# Designing a minibinder against YjaB

The target is the bacterial N-acetyltransferase YjaB: MIQKVNKTEYPELISVWESSVKATHDFLKPEDFIFYKELIPNFFDNVSLYCIKNDQQQIIGFVGTHDESLEMLFVTADQIGKGIGKRLLLYAINELKISKVDVNKENQTATSFYKHFGFEVKSTSDLDGCGKPYPILHLELTKKPLN

The starting binder is: SEFEELMRLLSDPEVRRLLRIVEEMFEEAMRRLRRRGRSPEEVRRMFEELLREVARAVRSGSSAEDIREIIASYFFRVKRRYRRSLIALAASAA

The two are predicted to dock like this:
């Protein structure tokens, strides 16, 4: 069910990212959306990438991790709210051993999602890592989920 | 500067863009340390190491892809040590 992503599938990850971010990051200025769309593929070779596919073998969600940090978790817009994110997050916690995730402060739905699974806000930043004015909450797992 | 000289040697636009982003991350990390009265020297040395590794890769004829991977690895070193994040890449809800 959860599968490792092949390099030939990286363009599909960009499509999933685009669908997800358009649905969940309405605070993002259009020029910054384009900037991040062009930037994110540069990191695919430096994270551990896993995905879930539908019956048509299309990727509907993926997760990327580096060390103890969840770097990427994106679900296509039409699959949000159907448990795909939960399955990917639990895999990342239990199998990939992540304990840290950052979330845009303005993305309250994602913040609530991570808090539900045992993450707590430990610190904040006023700017994101590219120096753009998108504040970040730095979350850490403090209660490992039972299931 | 060593950074600007290296930028002139790099031809791939994506590699150049990534190096500039990472350079800005190092500069911001050093500014924050100075503002708090702490030495930026460890961060400065890590940035100098990055520049030397990229320069070495350019001189040895490494591919744009290999050079990009070098640069991206330093992004994660800075992020891990100093809690720097891109726009939060983890976005999904259940």
């Amino acid at each position: 069910m959860i599968q490792k992503v092949n390099k030939t599938e990286y363009p599909e990850l960009i499509s999933v990212w685009e669908s997800s971010v358009k649905a969940t990051h309405d605070f993002l200025k259009p020029e910054d959306f384009i900037f991040y769309k062009e930037l994110i593929p540069n990191f695919f070779d430096n994270v551990s990438l896993y995905c879930i596919k539908n019956d048509q073998q299309q990727i509907i969600g993926f997760v990327g991790t580096h060390d103890e940090s969840l770097e990427m978790l994106f679900v296509t817009a039409d699959q949000i709210g159907k448990g795909i994110g939960k399955r990917l997050l639990l895999y990342a916690i239990n199998e990939l051993k992540i304990s840290k995730v950052d979330v845009n402060k303005e993305n309250q739905t994602a913040t609530s999602f991570y808090k539900h699974f045992g993450f707590e806000v430990k610190s904040t930043s006023d700017l994101d890592g590219c120096g753009k004015p998108y504040p970040i909450l730095h979350l850490e797992l403090t209660k490992k989920p039972l299931n | 500067s060593e950074f600007e000289e290296l930028m002139r040697l790099l031809s791939d636009p994506e590699v150049r863009r990534l190096l500039r982003i990472v350079e800005e991350m190092f500069e911001e990390a050093m500014r924050r340390l100075r503002r708090r009265g702490r030495s930026p020297e460890e961060v400065r040395r890590m940035f100098e190491e990055l520049l030397r590794e990229v320069a070495r890769a350019v001189r040895s004829g490494s591919s744009a892809e290999d050079i990009r991977e070098i640069i991206a690895s330093y992004f994660f070193r800075v992020k891990r040590r100093y809690r720097r994040s891109l726009i939060a890449l983890a976005a999904s809800a259940a």

Every structure and effect described here is a computer prediction, not a measurement.

## The binder's tail loop and helices 2 and 4

Suppose the binder's tail carried the swap S85N. Would it bind more poorly? No, it is predicted to do about as well. Serine hydrogen-bonds to target D102 and pairs backbones with target G129, whereas asparagine only grazes target T124 and S125. The pose shifts, and new contacts, including binder L89 against target L39 and F43, may compensate. The starting design remains the reference, the best so far.

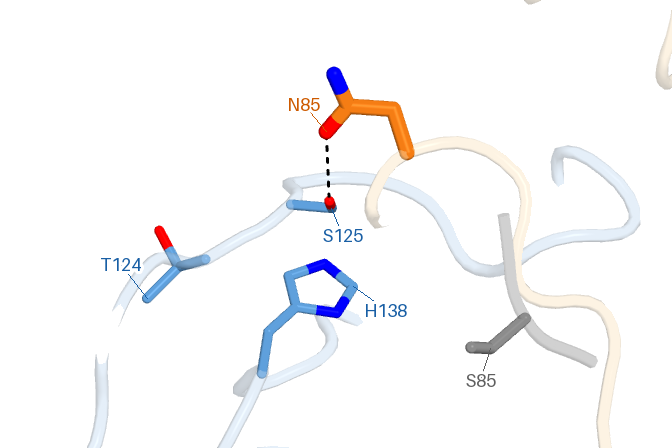
S85N near target T124, S125 and H138, with the old side chain gray (overlaid on the new pose), the new one orange and target residues blue. Only one of the repeated predictions is pictured each time, with dashes for its possible hydrogen bonds; some don't hold up in repeat predictions, and the text doesn't count them.

How does R17L/A72L change binding? It erodes predicted binding and is dropped. In the reference, R17 on helix 2 forms a salt bridge with target E38, and A72 on helix 4 rests against target F43. Losing the bridge or crowding that ring could be responsible, but the variant's pose is too uncertain to tell.

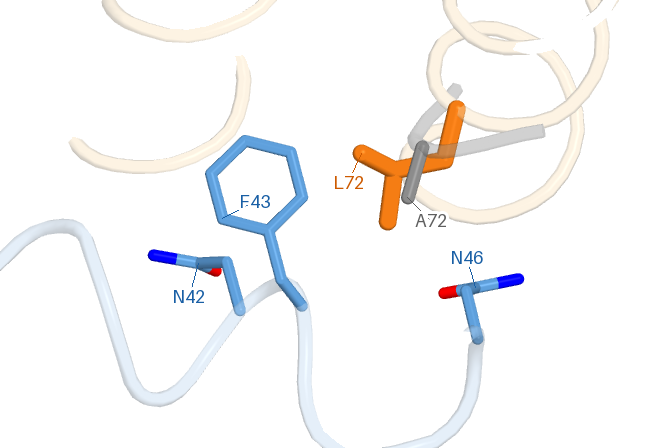
A72L beside target N42, F43 and N46.

How would you describe the impact of E69S? Positive, by prediction, and this variant becomes the reference. The glutamate on helix 4 sits against target D45, pairing two negative charges. Serine probably helps by removing that repulsion, and its backbone hydrogen-bonds to target N46.

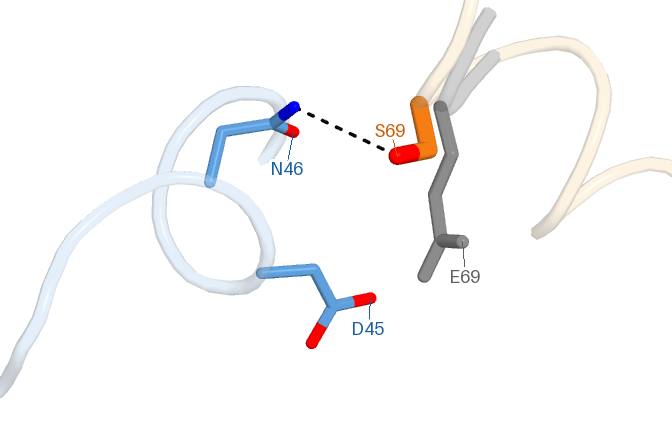
E69S beside target D45 and N46.

Would R17E/I21L/E28D/A90L make a poorer binder? Yes, the prediction worsens, so the reference stands. Reversing the charge at 17 forfeits the salt bridge to target E38, a plausible cost. The pose also shifts: position 21 leaves target F35 while keeping L39, position 28 loses its faint contact, and L90 settles on target I40. No single swap can be blamed.

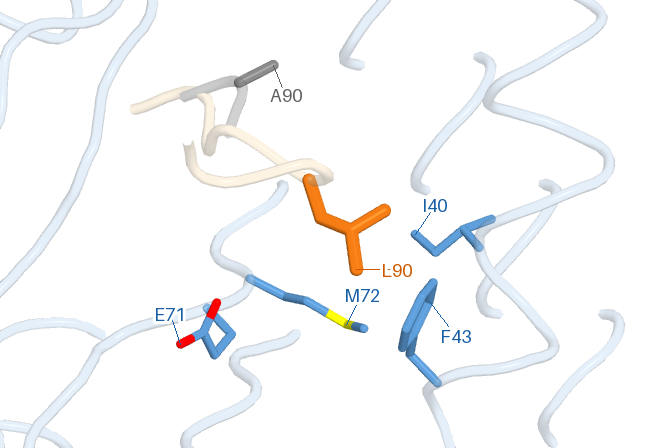
A90L near target I40, F43, E71 and M72, with the old binder overlaid.

What does R17F/A90N do to binding? It boosts predicted binding, and both swaps are kept. Phenylalanine gives up the salt bridge but lies across target F35, E38 and L39, a largely oily patch that should suit a ring. In the tail, N90 presses against target F74, which alanine only brushed. Either swap could supply the gain.

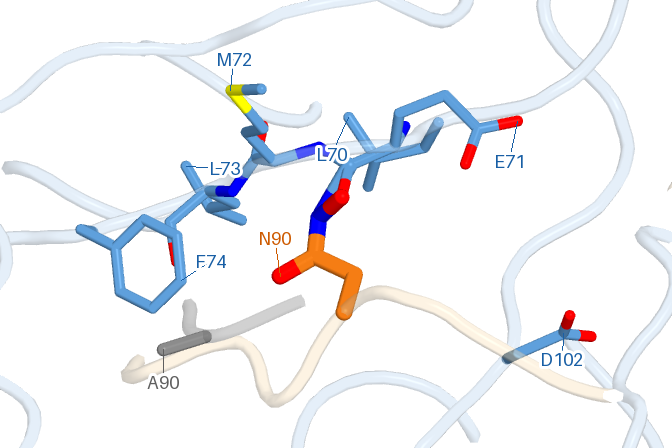
A90N among target L70 to F74 and D102, with the old binder overlaid.

## The tail and its neighboring helices

What impact would you expect from I87S? The computed effect is positive, giving a new reference. By now the tail's isoleucine lies against target D102, I136 and H138. Serine instead nestles by target Y36 and Y134 and hydrogen-bonds to N104 and D128. A small hydroxyl seems to suit these polar partners, which isoleucine's side chain cannot satisfy.

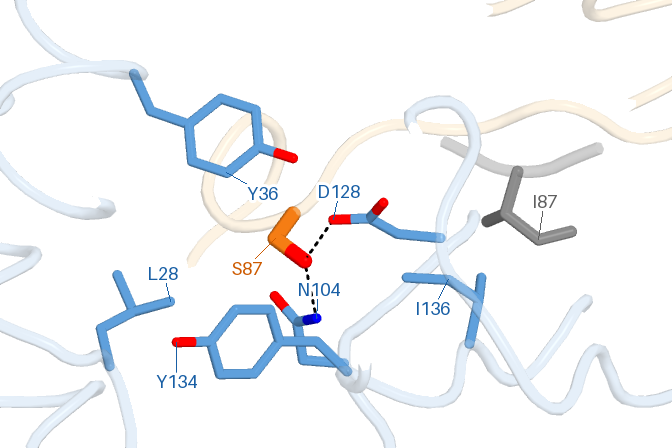
I87S near target Y36, N104, D128, Y134 and I136, with the old binder overlaid.

Suppose S92Q were present. Would binding suffer? No, it is modelled as about the same, and the swap is set aside. Serine, near the tail's tip, makes only glancing contacts. The longer glutamine reaches target L73 and hydrogen-bonds to Y114, yet these additions bring no clear benefit.

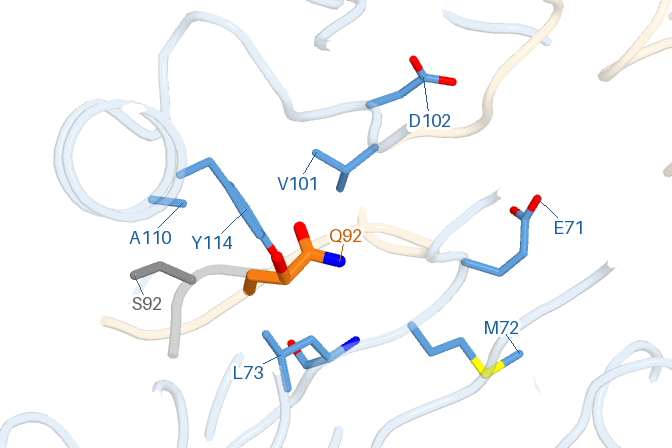
S92Q near target L73, A110 and Y114.

How does E24R/E28V/S73E/A88Y alter binding? It strengthens predicted binding, and all four swaps carry forward. On helix 4, E73 hydrogen-bonds to target N46 and H66, where serine hardly reached N46. On helix 2, R24 gains contact with target C130 despite the nearby positive K132, while V28 loosens against G131. In the tail, Y88 loses alanine's hold on target W17, V21 and N104. The new hydrogen bonds are an appealing explanation, but their effect is not isolated.

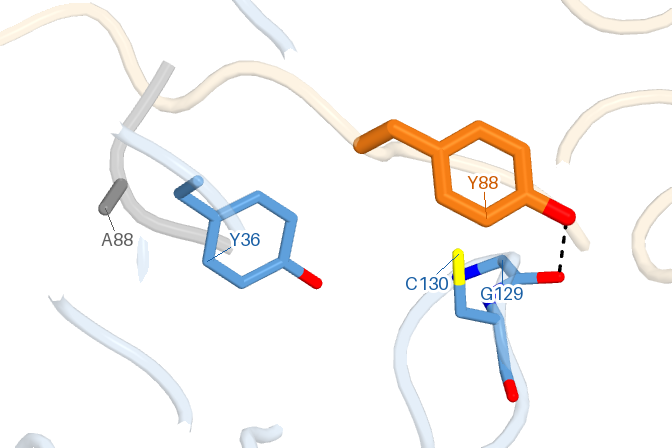
A88Y near target Y36, G129 and C130, with the old binder overlaid.

How would you rate the impact of F17Y/K79S/R84Y/L86Y? Strongly negative in the model, so the reference holds. Serine at 79 on helix 4 abandons lysine's salt bridges to target E71 and D102. Y17 slips off the patch around target F35, and Y84 loses backbone hydrogen bonds to target S125 and H138. Y86 gains contact with target Y36, L39 and C130, apparently too little to offset those losses.

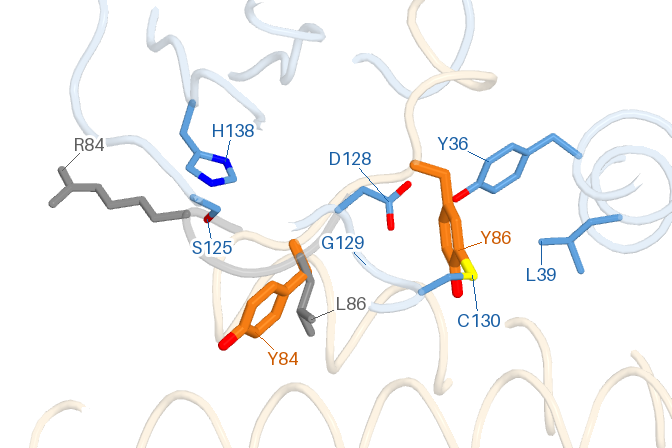
L86Y and R84Y near target Y36, L39, S125, G129, C130 and H138, with the old binder overlaid.

Would A72V/S92Q/A94S weaken the binder? No, predicted binding is much as before, and none is adopted. Valine touches target F43 and N46 just as alanine does, suggesting room for a little extra bulk. Q92 preserves serine's bonds to target T24 and L73, while the terminal S94 leans on target I80.

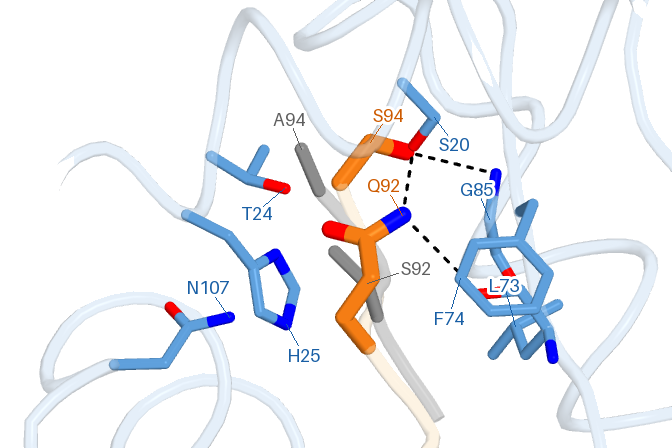
S92Q and A94S near target T24, H25, L73, F74 and G85.

What happens to binding with K79R/S85R/Y88F/S92Q? Predicted binding falls sharply, and the variant is discarded. R79 keeps the salt bridges to target E71 and D102. R85 adds another to D102 but approaches the positive target K100. F88 meets target F43, and Q92 trades its bonds to target T24 and L73 for contact with F113. Crowding two arginines around D102 may be costly, though the contacts do not settle the cause.

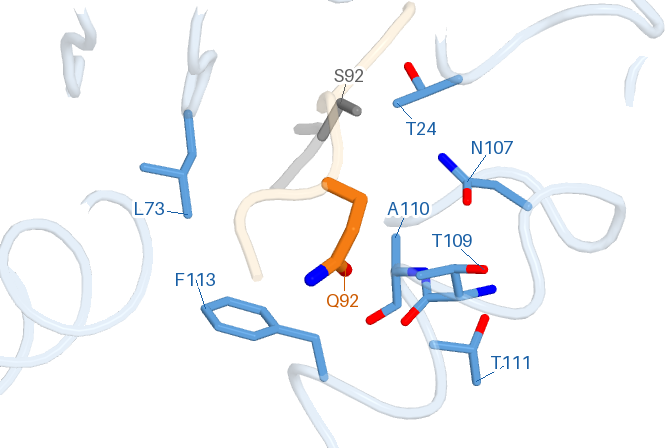
S92Q near target T24, L73, A110 and F113.

## The face around target F43 and the tail's tip

How would you describe the effect of F75Y/L89V/A93G? Negligible, most likely, and the reference is unchanged. Tyrosine on helix 4 meets target F43 as phenylalanine does. The shorter V89 leaves target I40 and F43 for E71, and G93 gives up alanine's packing against target L73 and F113. Binder Y88 now covers target I40, perhaps filling in for the leucine.

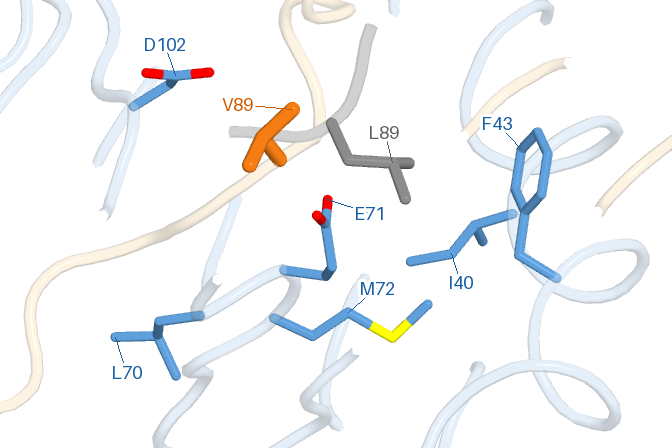
L89V near target I40, F43 and E71.

Suppose F76K were introduced. Would the binder be poorer? Yes, far poorer by prediction, so phenylalanine stays. Its ring projects from helix 4 into a site formed by target F43, N46, V47, H66 and E71. With lysine, no reliable pose emerges. A flexible, charged chain probably cannot replace that broad packing, even with the acidic E71 nearby.

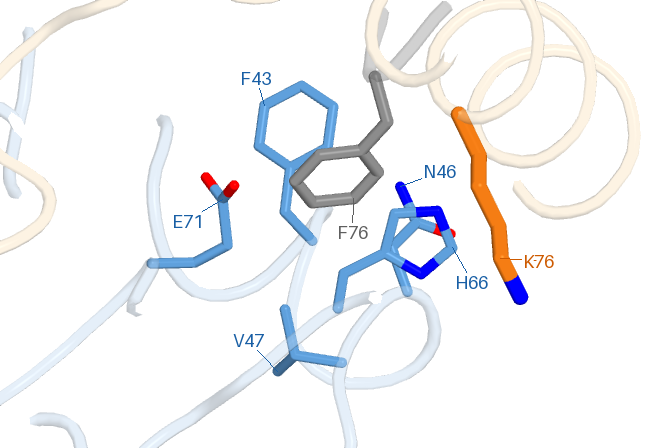
F76K beside target F43, N46, V47, H66 and E71.

How does I21V/S92Q/A93G affect binding? It boosts predicted binding, making this the reference. V21 retains isoleucine's contacts with target F35 and L39. Q92 loses serine's bonds to target T24 and L73, and G93 loosens from target L73 and F113. These contacts do not explain the gain. Both tail swaps appeared in neutral variants, which hints at V21, but it is never tested alone.

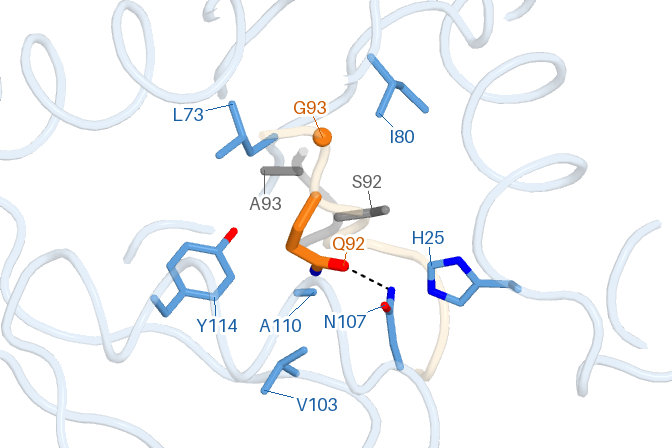
S92Q and A93G near target H25, L73, I80, A110 and Y114.

What impact does F75Y/A94S have? Little or none is predicted, and neither swap is kept. Y75 again rests on target F43, so either ring seems acceptable. S94 loses alanine's contact with target F113 but keeps the backbone hydrogen bond to G81, which needs no particular side chain.

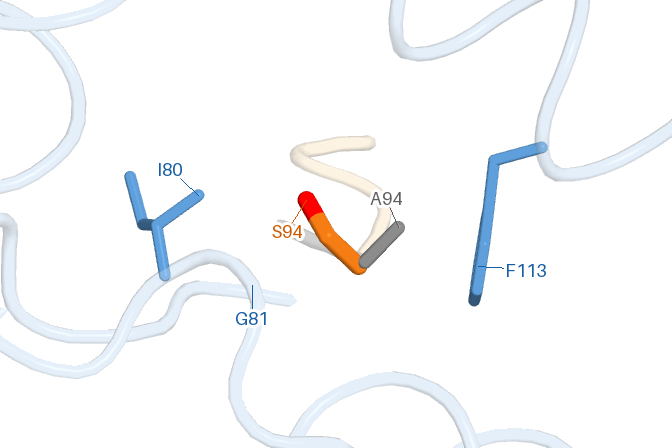
A94S beside target I80, G81 and F113.

## The base of the tail and nearby contacts

Would M25E/R31N/A72G/S85P make binding poorer? Yes, the modelled loss is large, and the reference stays. Glycine withdraws from target F43 and N46 and may destabilize helix 4. Proline keeps the backbone bond to target G129 but loses serine's hydrogen bond to D102, a loss tolerated earlier with asparagine. Positions 25 and 31 have little target contact before or after, although nearby binder R24 lets go of target C130. The damage may be shared.

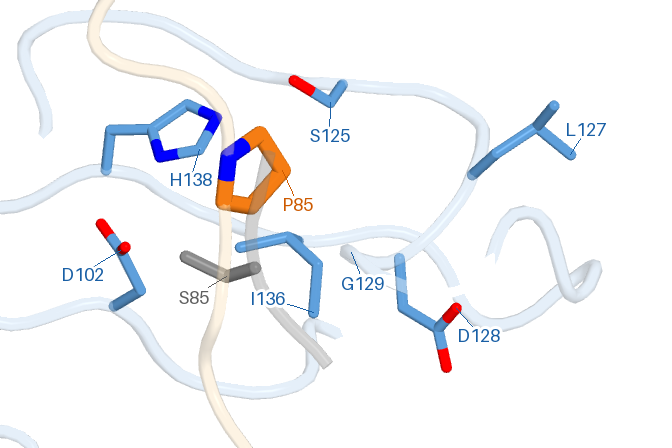
S85P near target D102, S125, G129, I136 and H138.

How does R84H/A91W change binding? It leaves predicted binding about where it is, so neither swap carries forward. Histidine loses arginine's hydrogen bond to the backbone of target D128. Tryptophan trades alanine's contact with target F74 for T24 and T109, and pairs backbones with L73. The tail seems able to house a large ring here, though gains and losses may cancel.

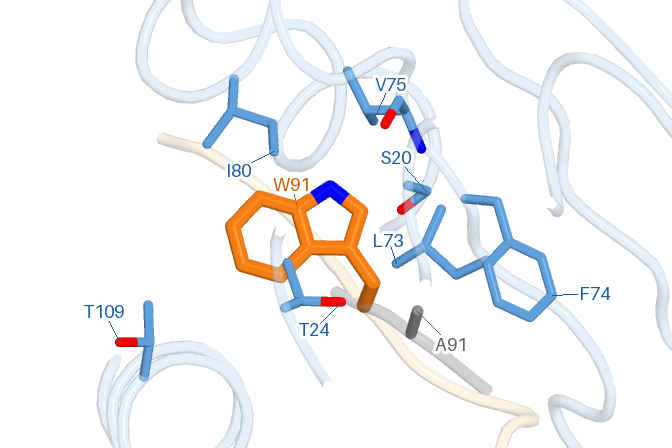
A91W near target T24, L73, F74 and T109.

How would you judge the impact of F76M/R83G/R84A/L86M? Negative, by prediction, and the variant is dropped. M76 still touches target F43, H66 and E71 but misses N46 and V47, consistent with a ring filling this site better. G83 and A84 loosen from target H138 and the D128–G129 loop, which may also matter. M86 keeps leucine's contacts with target Y36, G129 and C130.

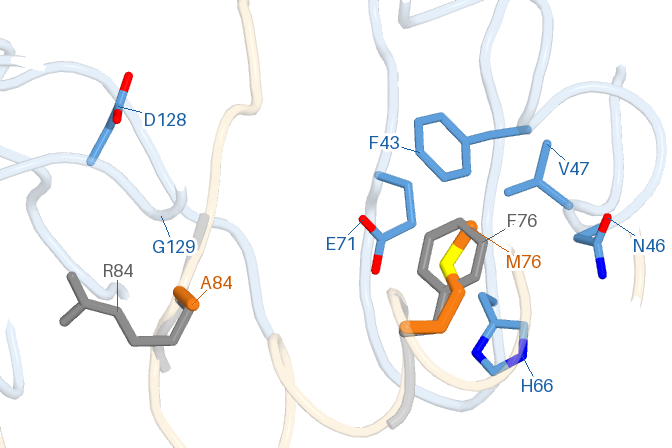
F76M and R84A near target F43, N46, V47, H66, E71, D128 and G129.

## The whole interface

The best design carries R17F/I21V/E24R/E28V/E69S/S73E/I87S/A88Y/A90N/S92Q/A93G. It has a confidently modelled interface and is predicted to bind far better than the start.

Its sequence is: SEFEELMRLLSDPEVRFLLRVVERMFEVAMRRLRRRGRSPEEVRRMFEELLREVARAVRSGSSAEDIRSIIAEYFFRVKRRYRRSLSYLNAQGA

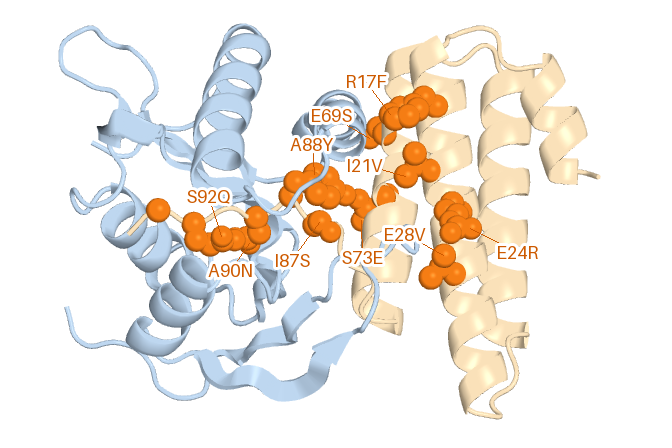
The final complex, with the target pale blue, the binder pale orange and side chains that differ from the start as orange spheres.

The predictions favor nonpolar cover for target F35, L39 and F43. Binder F76 is the clearest anchor, supported by a small side chain at 72 and an aromatic ring at 75. On helix 2, the best design places phenylalanine at 17 and valine at 21, although both arrived alongside other swaps.

Around that core, the predictions favor matched polar groups. The firmest examples are serine at binder 69, in place of an acid beside target D45, and serine at 87, bonding to target N104 and D128. Binder E73 pairs with target N46 and H66, and K79 with target E71 and D102. Both variants that replace K79 fare much worse, though each carries other swaps.

The predictions argue against lysine at binder 76 and, less firmly, against an acid at 17, leucine or glycine at 72, and arginine or proline at 85. The tail's tip, from 91 to 94, tolerates varied side chains, and extra contacts there bring no clear predicted gain.